Engineer: How does a nanobody grip a surface where greasy helical side chains sit among polar ones, beside a strand offering backbone hydrogen bonds? That is the problem on Rpo11, a subunit of archaeal DNA-directed RNA polymerase.

Target: MRPMEFKLVEKKKDMLKLEIADPDDTLIYPLIHELLQDKNVVEARYVTGHPQLDKPVLEIEVKEGKPQAALKKAAKSLSNQFLEARQLIEKQLG

Starting nanobody: QWQLVESGGGLVQAGGSLRLSCTASGFTLSNKYVGWYRQTAGNEREWVAFISSDGSTLYADSVKGRFTISRDNAKNTVYLQMNSLKPEDTAVYYCSALSIRLGRAGLYWGQGTPVTVSS

Predicted complex (target, then binder):
Amino acid sequence: MRPMEFKLVEKKKDMLKLEIADPDDTLIYPLIHELLQDKNVVEARYVTGHPQLDKPVLEIEVKEGKPQAALKKAAKSLSNQFLEARQLIEKQLG
Amino acid sequence: QWQLVESGGGLVQAGGSLRLSCTASGFTLSNKYVGWYRQTAGNEREWVAFISSDGSTLYADSVKGRFTISRDNAKNTVYLQMNSLKPEDTAVYYCSALSIRLGRAGLYWGQGTPVTVSS
């Protein structure tokens, strides 16, 4: 099994768009759930497209601060099972 | 229209058990990712357990081994079996379902069921 990988597609002041290689739904959906319960997150979008042709895209829009901070916070609040995903987010998105 | 209703909360002594239920009306839970959260006064909601549409489960470290999340699609219901309860588990427990529609993600929330664990 290959590790899940985030690739930056677009980054704005209040919005982040990430393409996900080798998506792991057991990690992605809890992460989205945690993002949406955060009052600073205005919107989350997750578009999977064609499973054989497209890589899923996760888009996060926040009210204040940096969208990647909200993503890091969500990953941190989820158990040690998400440590690898959190480390990848920090390494690739800072 | 749509509604999530939690039930099964109450007062229980430490070491005891409770089973919480989360039943949906107006929409189907079988194709949703469902989570249990809990909240104490003055704190943010804390994730407890999650169940995916395919039955895969995930637990917070603080409850792993003591709590079990499950679903009964025929009853449109998700359960949280809570064993070996501790006073630290005292909180209002909320059920939440993740819905993705036309790419946009949103949450359904219940109104919560209080759980008090006495020493």

Analyst: Every structure and outcome here is a prediction, with no binding measurement behind it. Numbering runs sequentially along each chain, without an antibody scheme. Each round edits the parent sequence, meaning the best design so far.

Engineer: What comes of G35Q in CDR1 with S96L in CDR3?

Analyst: The pair is predicted to bind more weakly. Binder Gly35 grazes target His33, while binder Ser96 packs against that ring and hydrogen-bonds to it. The variant has no reliable pose; either larger side chain might crowd the histidine.

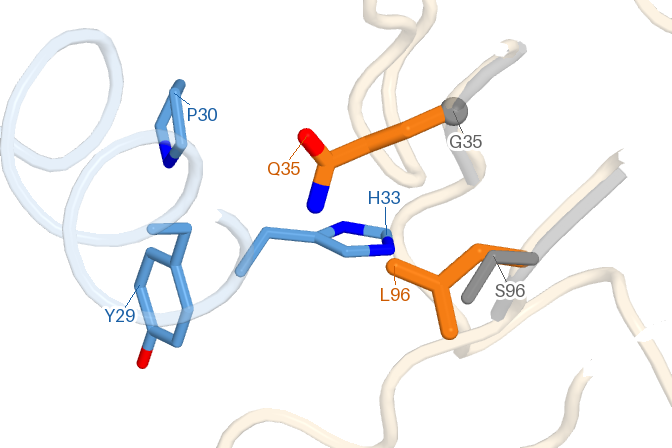
G35Q and S96L laid onto the parent pose near target Tyr29, Pro30 and His33, with old side chains gray, new ones orange and target residues blue. These views use one predicted model apiece and draw its polar contacts as dashes; the text goes by what most predictions agree on, which may be fewer bonds.

Engineer: And G35T alone?

Analyst: It is a far poorer predicted binder. No dependable complex emerges. Glycine has no side chain, so a branched threonine probably needs room that is lacking beside target His33.

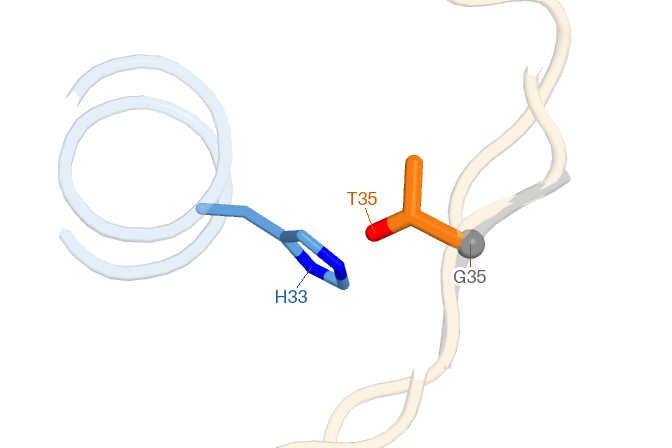
G35T overlaid on the parent pose beside target His33.

Engineer: How about K32L in CDR1?

Analyst: It underperforms badly in silico. Binder Lys32 has no consistent target contact and the variant cannot be placed confidently, so contacts leave this unexplained.

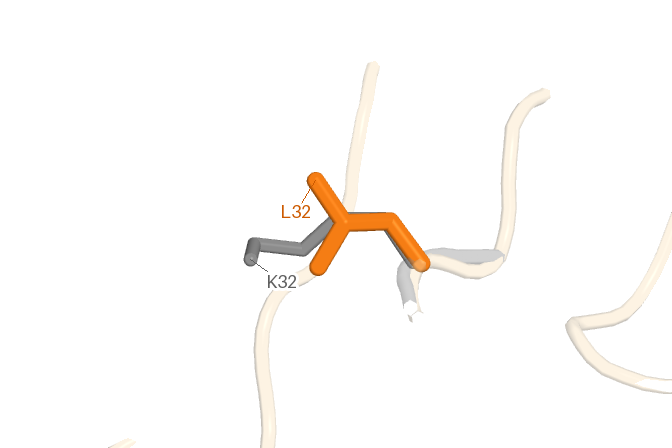
K32L on the parent pose, with no target residue near enough to draw.

Engineer: What does L58Y do in CDR2?

Analyst: It is predicted to diminish binding sharply. Binder Leu58 rests against target Pro30, Gln81 and Phe82. With tyrosine the pose is uncertain; a longer, rigid ring may fit this patch less well.

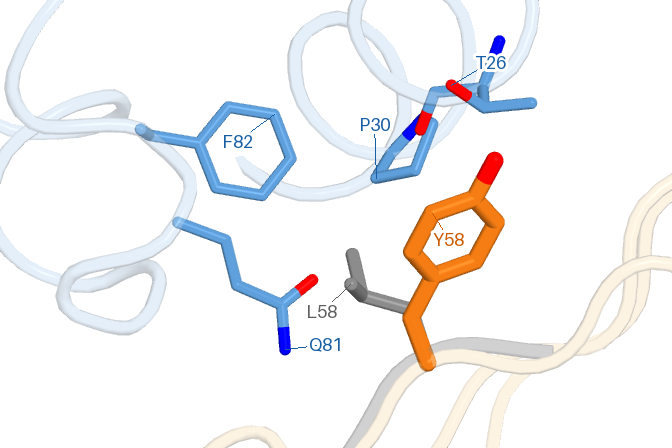
L58Y on the parent pose among target Thr26, Pro30, Gln81 and Phe82.

Engineer: And G106R in CDR3?

Analyst: It is predicted to bind more tightly and becomes the parent sequence. Old and new residues both just brush target Leu36, and binder Arg104 stops packing against target Glu43. Contacts do not explain the gain, though replacing a flexible glycine may steady the loop.

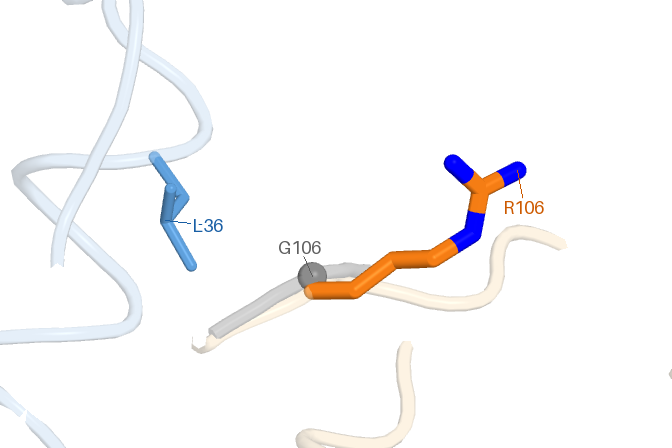
G106R beside target Leu36.

Engineer: What about F50V in CDR2 with I100Y in CDR3?

Analyst: That is far inferior by the score. Binder Phe50 covers target Pro30 and His33, and binder Ile100 meets target Tyr29 and Tyr46. The variant lacks a trustworthy pose. Valine could leave a hollow, or tyrosine could crowd the target's rings.

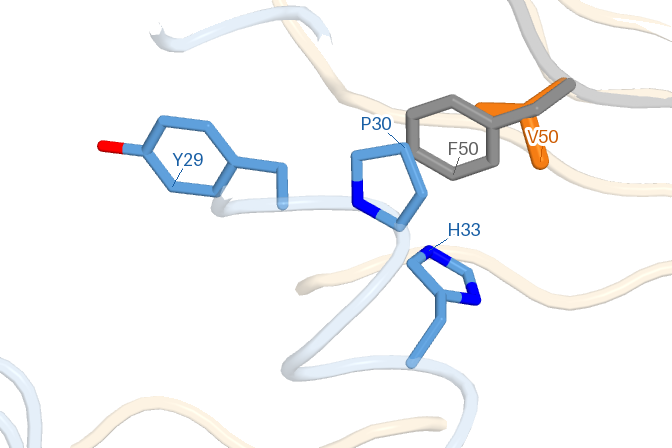
F50V on the parent pose near target Tyr29, Pro30 and His33.

Engineer: Suppose L58Y comes with R106W?

Analyst: The result is a poorer predicted binder. Binder residue 58 trades target Pro30 for Gln81 and Phe82, while Trp106, like arginine, only skims target Leu36. Binder Trp47 and Arg104 gain packing against target Phe82 and Glu43 respectively, so added contacts need not mean improvement.

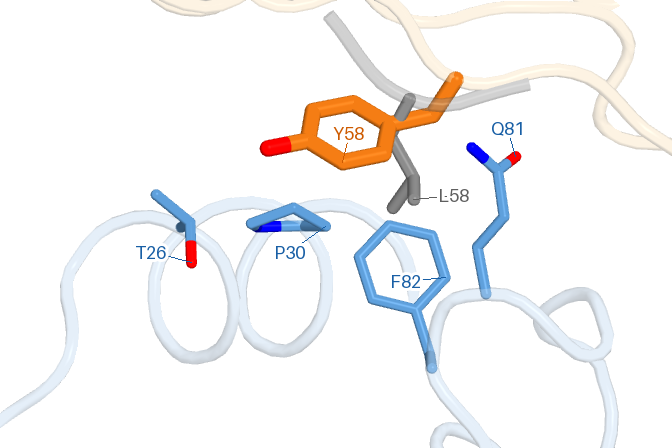
L58Y with target Thr26, Pro30, Gln81 and Phe82.

Engineer: How do L98F and G103D fare in CDR3?

Analyst: Together they are predicted to bind much more weakly. Binder Leu98 nestles against target Tyr29 and Ile32, and binder Gly103 pairs backbones with target Tyr46. No credible pose remains. Phenylalanine may be too bulky, but this round cannot separate the edits.

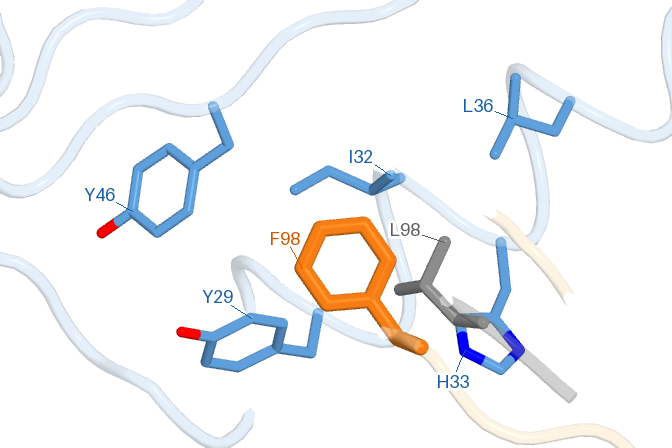
L98F among target Tyr29, Ile32, His33, Leu36 and Tyr46.

Engineer: And Y33T in CDR1 with S96A?

Analyst: This pair outperforms the parent sequence in silico, and both edits carry forward. Binder Tyr33 packs against target Tyr29; Thr33 keeps that and adds packing and a backbone hydrogen bond to target His33. Binder residue 96 only grazes that histidine before and after, and binder Glu44 loses its salt bridge to target Lys73. Smaller side chains may let the helix settle closer, though neither edit earns separate credit.

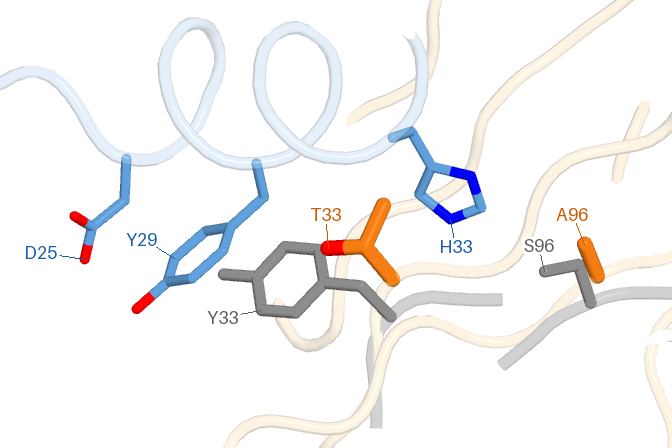
Y33T and S96A near target Asp25, Tyr29 and His33.

Engineer: What follows from L107I in CDR3?

Analyst: It is inferior by the score. Binder Leu107 touches target His33, Leu36 and Gln37, whereas isoleucine misses Gln37, perhaps because it branches nearer the backbone. Binder Tyr37 also loses its hydrogen bond to target His33, although the binder's Glu44 salt bridge returns.

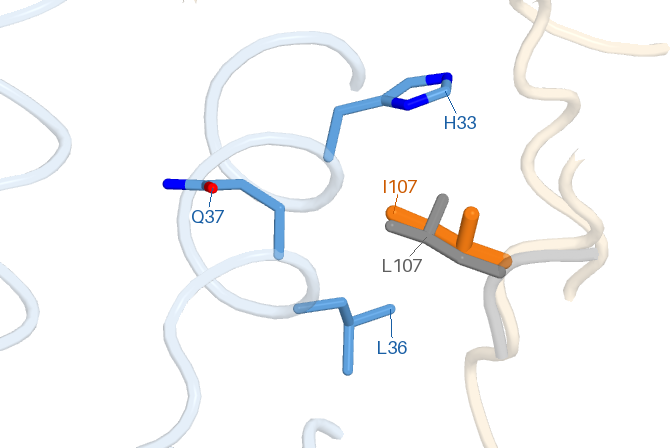
L107I beside target His33, Leu36 and Gln37.

Engineer: What about F50K with L107Y?

Analyst: They are predicted to diminish binding greatly. Binder Phe50 now lies against target Pro30, His33 and Leu78, and binder Leu107 shares that histidine. The variant's placement is unresolved. Burying lysine's charge or accommodating tyrosine's bulk could each be costly.

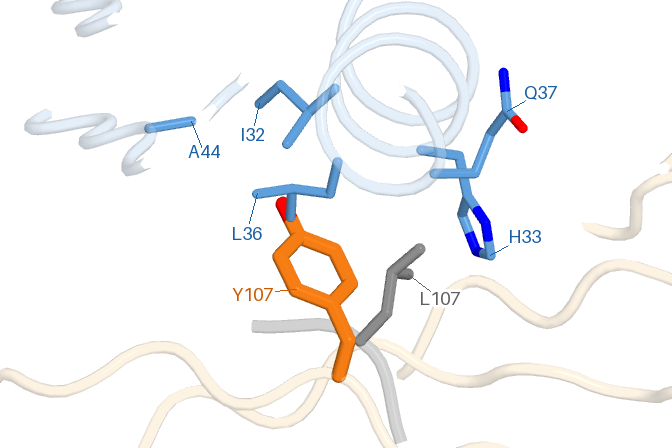
L107Y on the parent pose near target Ile32, His33, Leu36, Gln37 and Ala44.

Engineer: And V34Y in CDR1?

Analyst: It is about level by the score, so the parent sequence stays. Either residue scarcely reaches target His33. Binder Lys32 replaces Thr33 against target Tyr29, and binder Tyr37 loses its bond to target His33, with little apparent net effect.

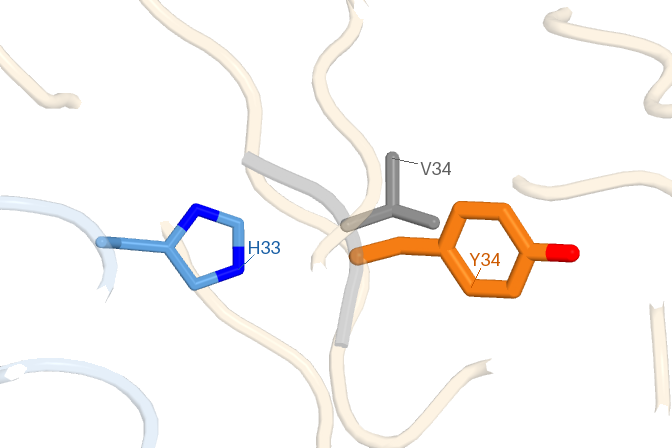
V34Y near target His33.

Engineer: How does F50T with R106V do?

Analyst: It is a much poorer predicted binder. No convincing pose appears. Binder Arg106 hardly meets target Leu36, so I suspect the lost ring over target Pro30, His33 and Leu78, although valine may contribute.

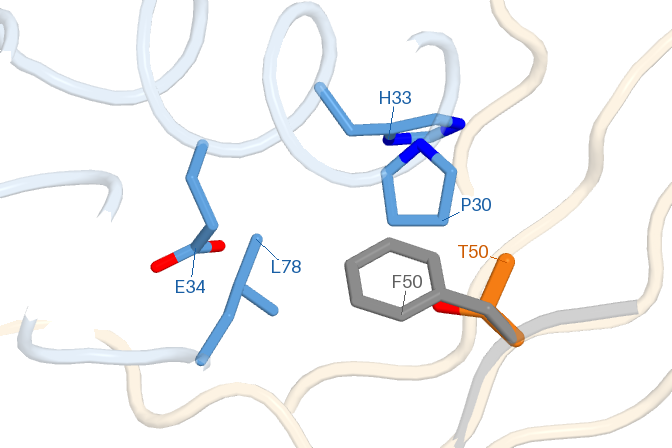
F50T on the parent pose with target Pro30, His33, Glu34 and Leu78.

Engineer: And V34Y with F50L?

Analyst: That underperforms heavily in silico. Binder Tyr34 still just grazes target His33, while binder Leu50 keeps target Pro30 and His33 but loses Leu78. Since V34Y alone is neutral, F50L is the likely cause: being hydrophobic seems insufficient without phenylalanine's reach and flat face.

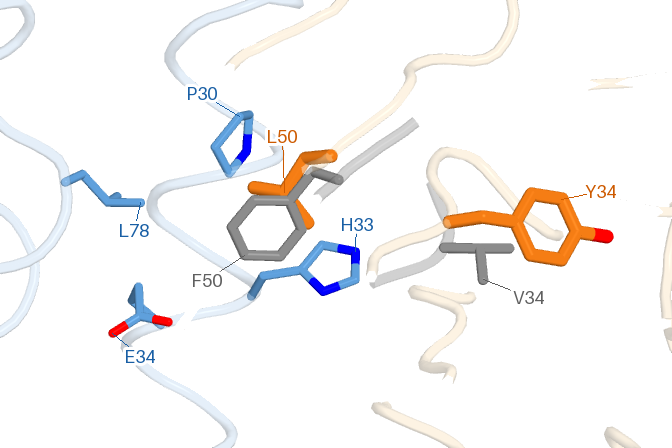
F50L and V34Y near target Pro30, His33, Glu34 and Leu78.

Engineer: What about S56N and Y59N in CDR2?

Analyst: Predicted binding hardly changes, and neither is kept. Binder residue 56 still leans on target Thr26, and binder residue 59 still skims target Gln81, suggesting a tolerant rim.

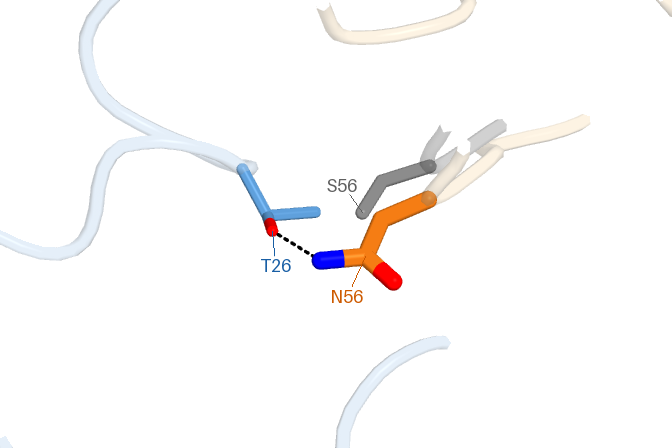
S56N beside target Thr26.

Engineer: What does R106L do?

Analyst: It roughly ties in silico, so arginine stays. The glancing contact with target Leu36 persists, and binder Glu44 regains its salt bridge to target Lys73. Positive charge at binder position 106 therefore looks unnecessary.

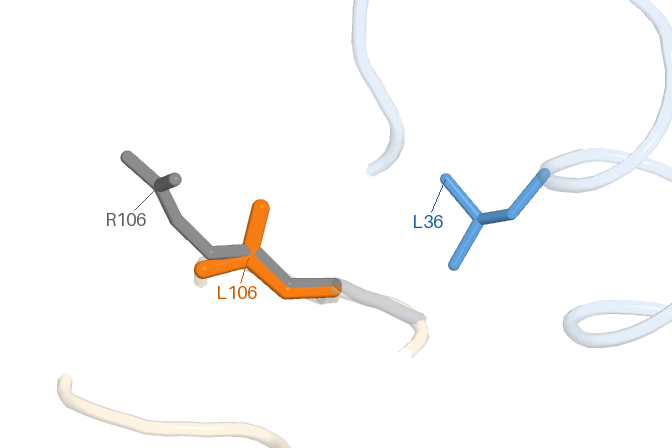
R106L beside target Leu36.

Engineer: And A96N?

Analyst: It is a comparable predicted binder and is not adopted. Asparagine hydrogen-bonds to target His33, which alanine merely brushes. However, binder Tyr37 loses its own bond to that histidine and takes over from binder Trp47 in packing against target Glu34. One bond may simply replace another.

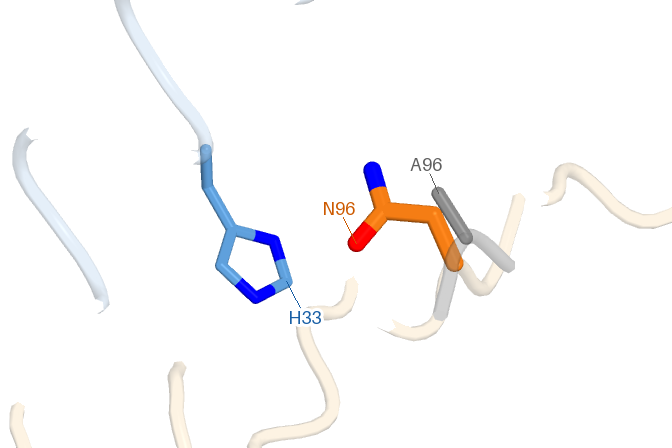
A96N beside target His33.

Engineer: How does G103D fare alone?

Analyst: It is predicted to bind about as tightly, and glycine stays. Aspartate preserves the backbone pairing with target Tyr46 and adds packing against target Val47, while binder Leu102 loses its backbone bond to target Arg45. This points to L98F in the earlier pair, though the parent sequence differs.

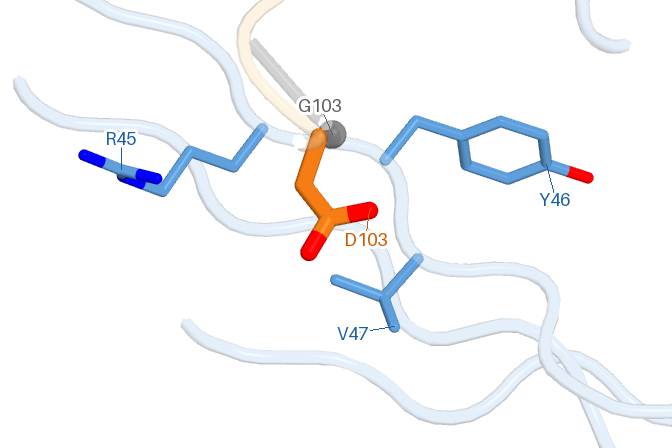
G103D along target Arg45, Tyr46 and Val47.

Engineer: And Y59L?

Analyst: It is essentially equal by the score and is not kept. Leucine, like tyrosine, scarcely meets target Gln81, so this side chain probably matters little.

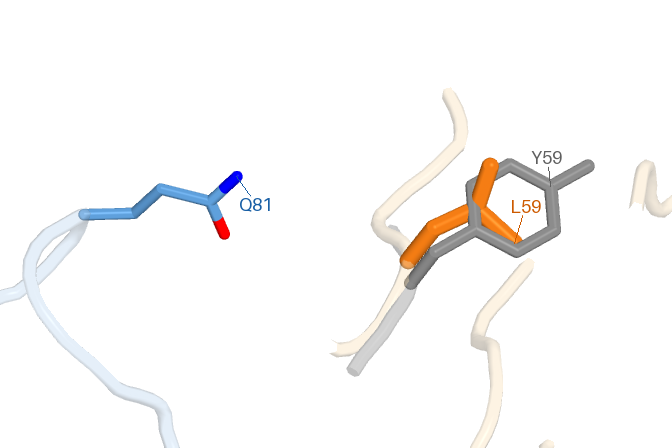
Y59L near target Gln81.

Engineer: Which design stands best overall?

Analyst: The one carrying Y33T, S96A and G106R. It is a far better predicted binder than the start, with moderate confidence in its modelled interface.

Its sequence: QWQLVESGGGLVQAGGSLRLSCTASGFTLSNKTVGWYRQTAGNEREWVAFISSDGSTLYADSVKGRFTISRDNAKNTVYLQMNSLKPEDTAVYYCAALSIRLGRARLYWGQGTPVTVSS

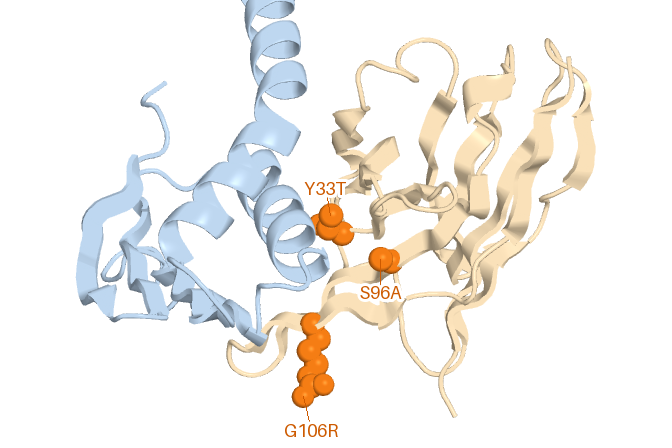
The final complex, with the target pale blue, the binder pale orange and side chains differing from the start as orange spheres.

Engineer: So what does this target want from a binder?

Analyst: The predictions favor a close fit around the target's His33 helix. On the binder, that means aromatic Phe50, aliphatic Leu58, Leu98, Ile100 and Leu107, glycine at 35, and compact Thr33 paired with Ala96. In the framework, binder Tyr37 hydrogen-bonds to target His33 and Glu34, while binder Trp47 and Trp109 cover target Leu78 and Gln37 respectively.

Along the target strand, they favor CDR3 backbone bonds to Ala44, Arg45 and Tyr46, plus a salt bridge from binder Arg104 to target Glu43. Arginine or leucine suits binder position 106, and binder positions 34, 56, 59 and 103 tolerate some change.

They disfavor threonine at binder position 35, leucine at 32, tyrosine at 58 and isoleucine at 107. From paired edits, they also argue against removing the ring at 50 or adding one at 98.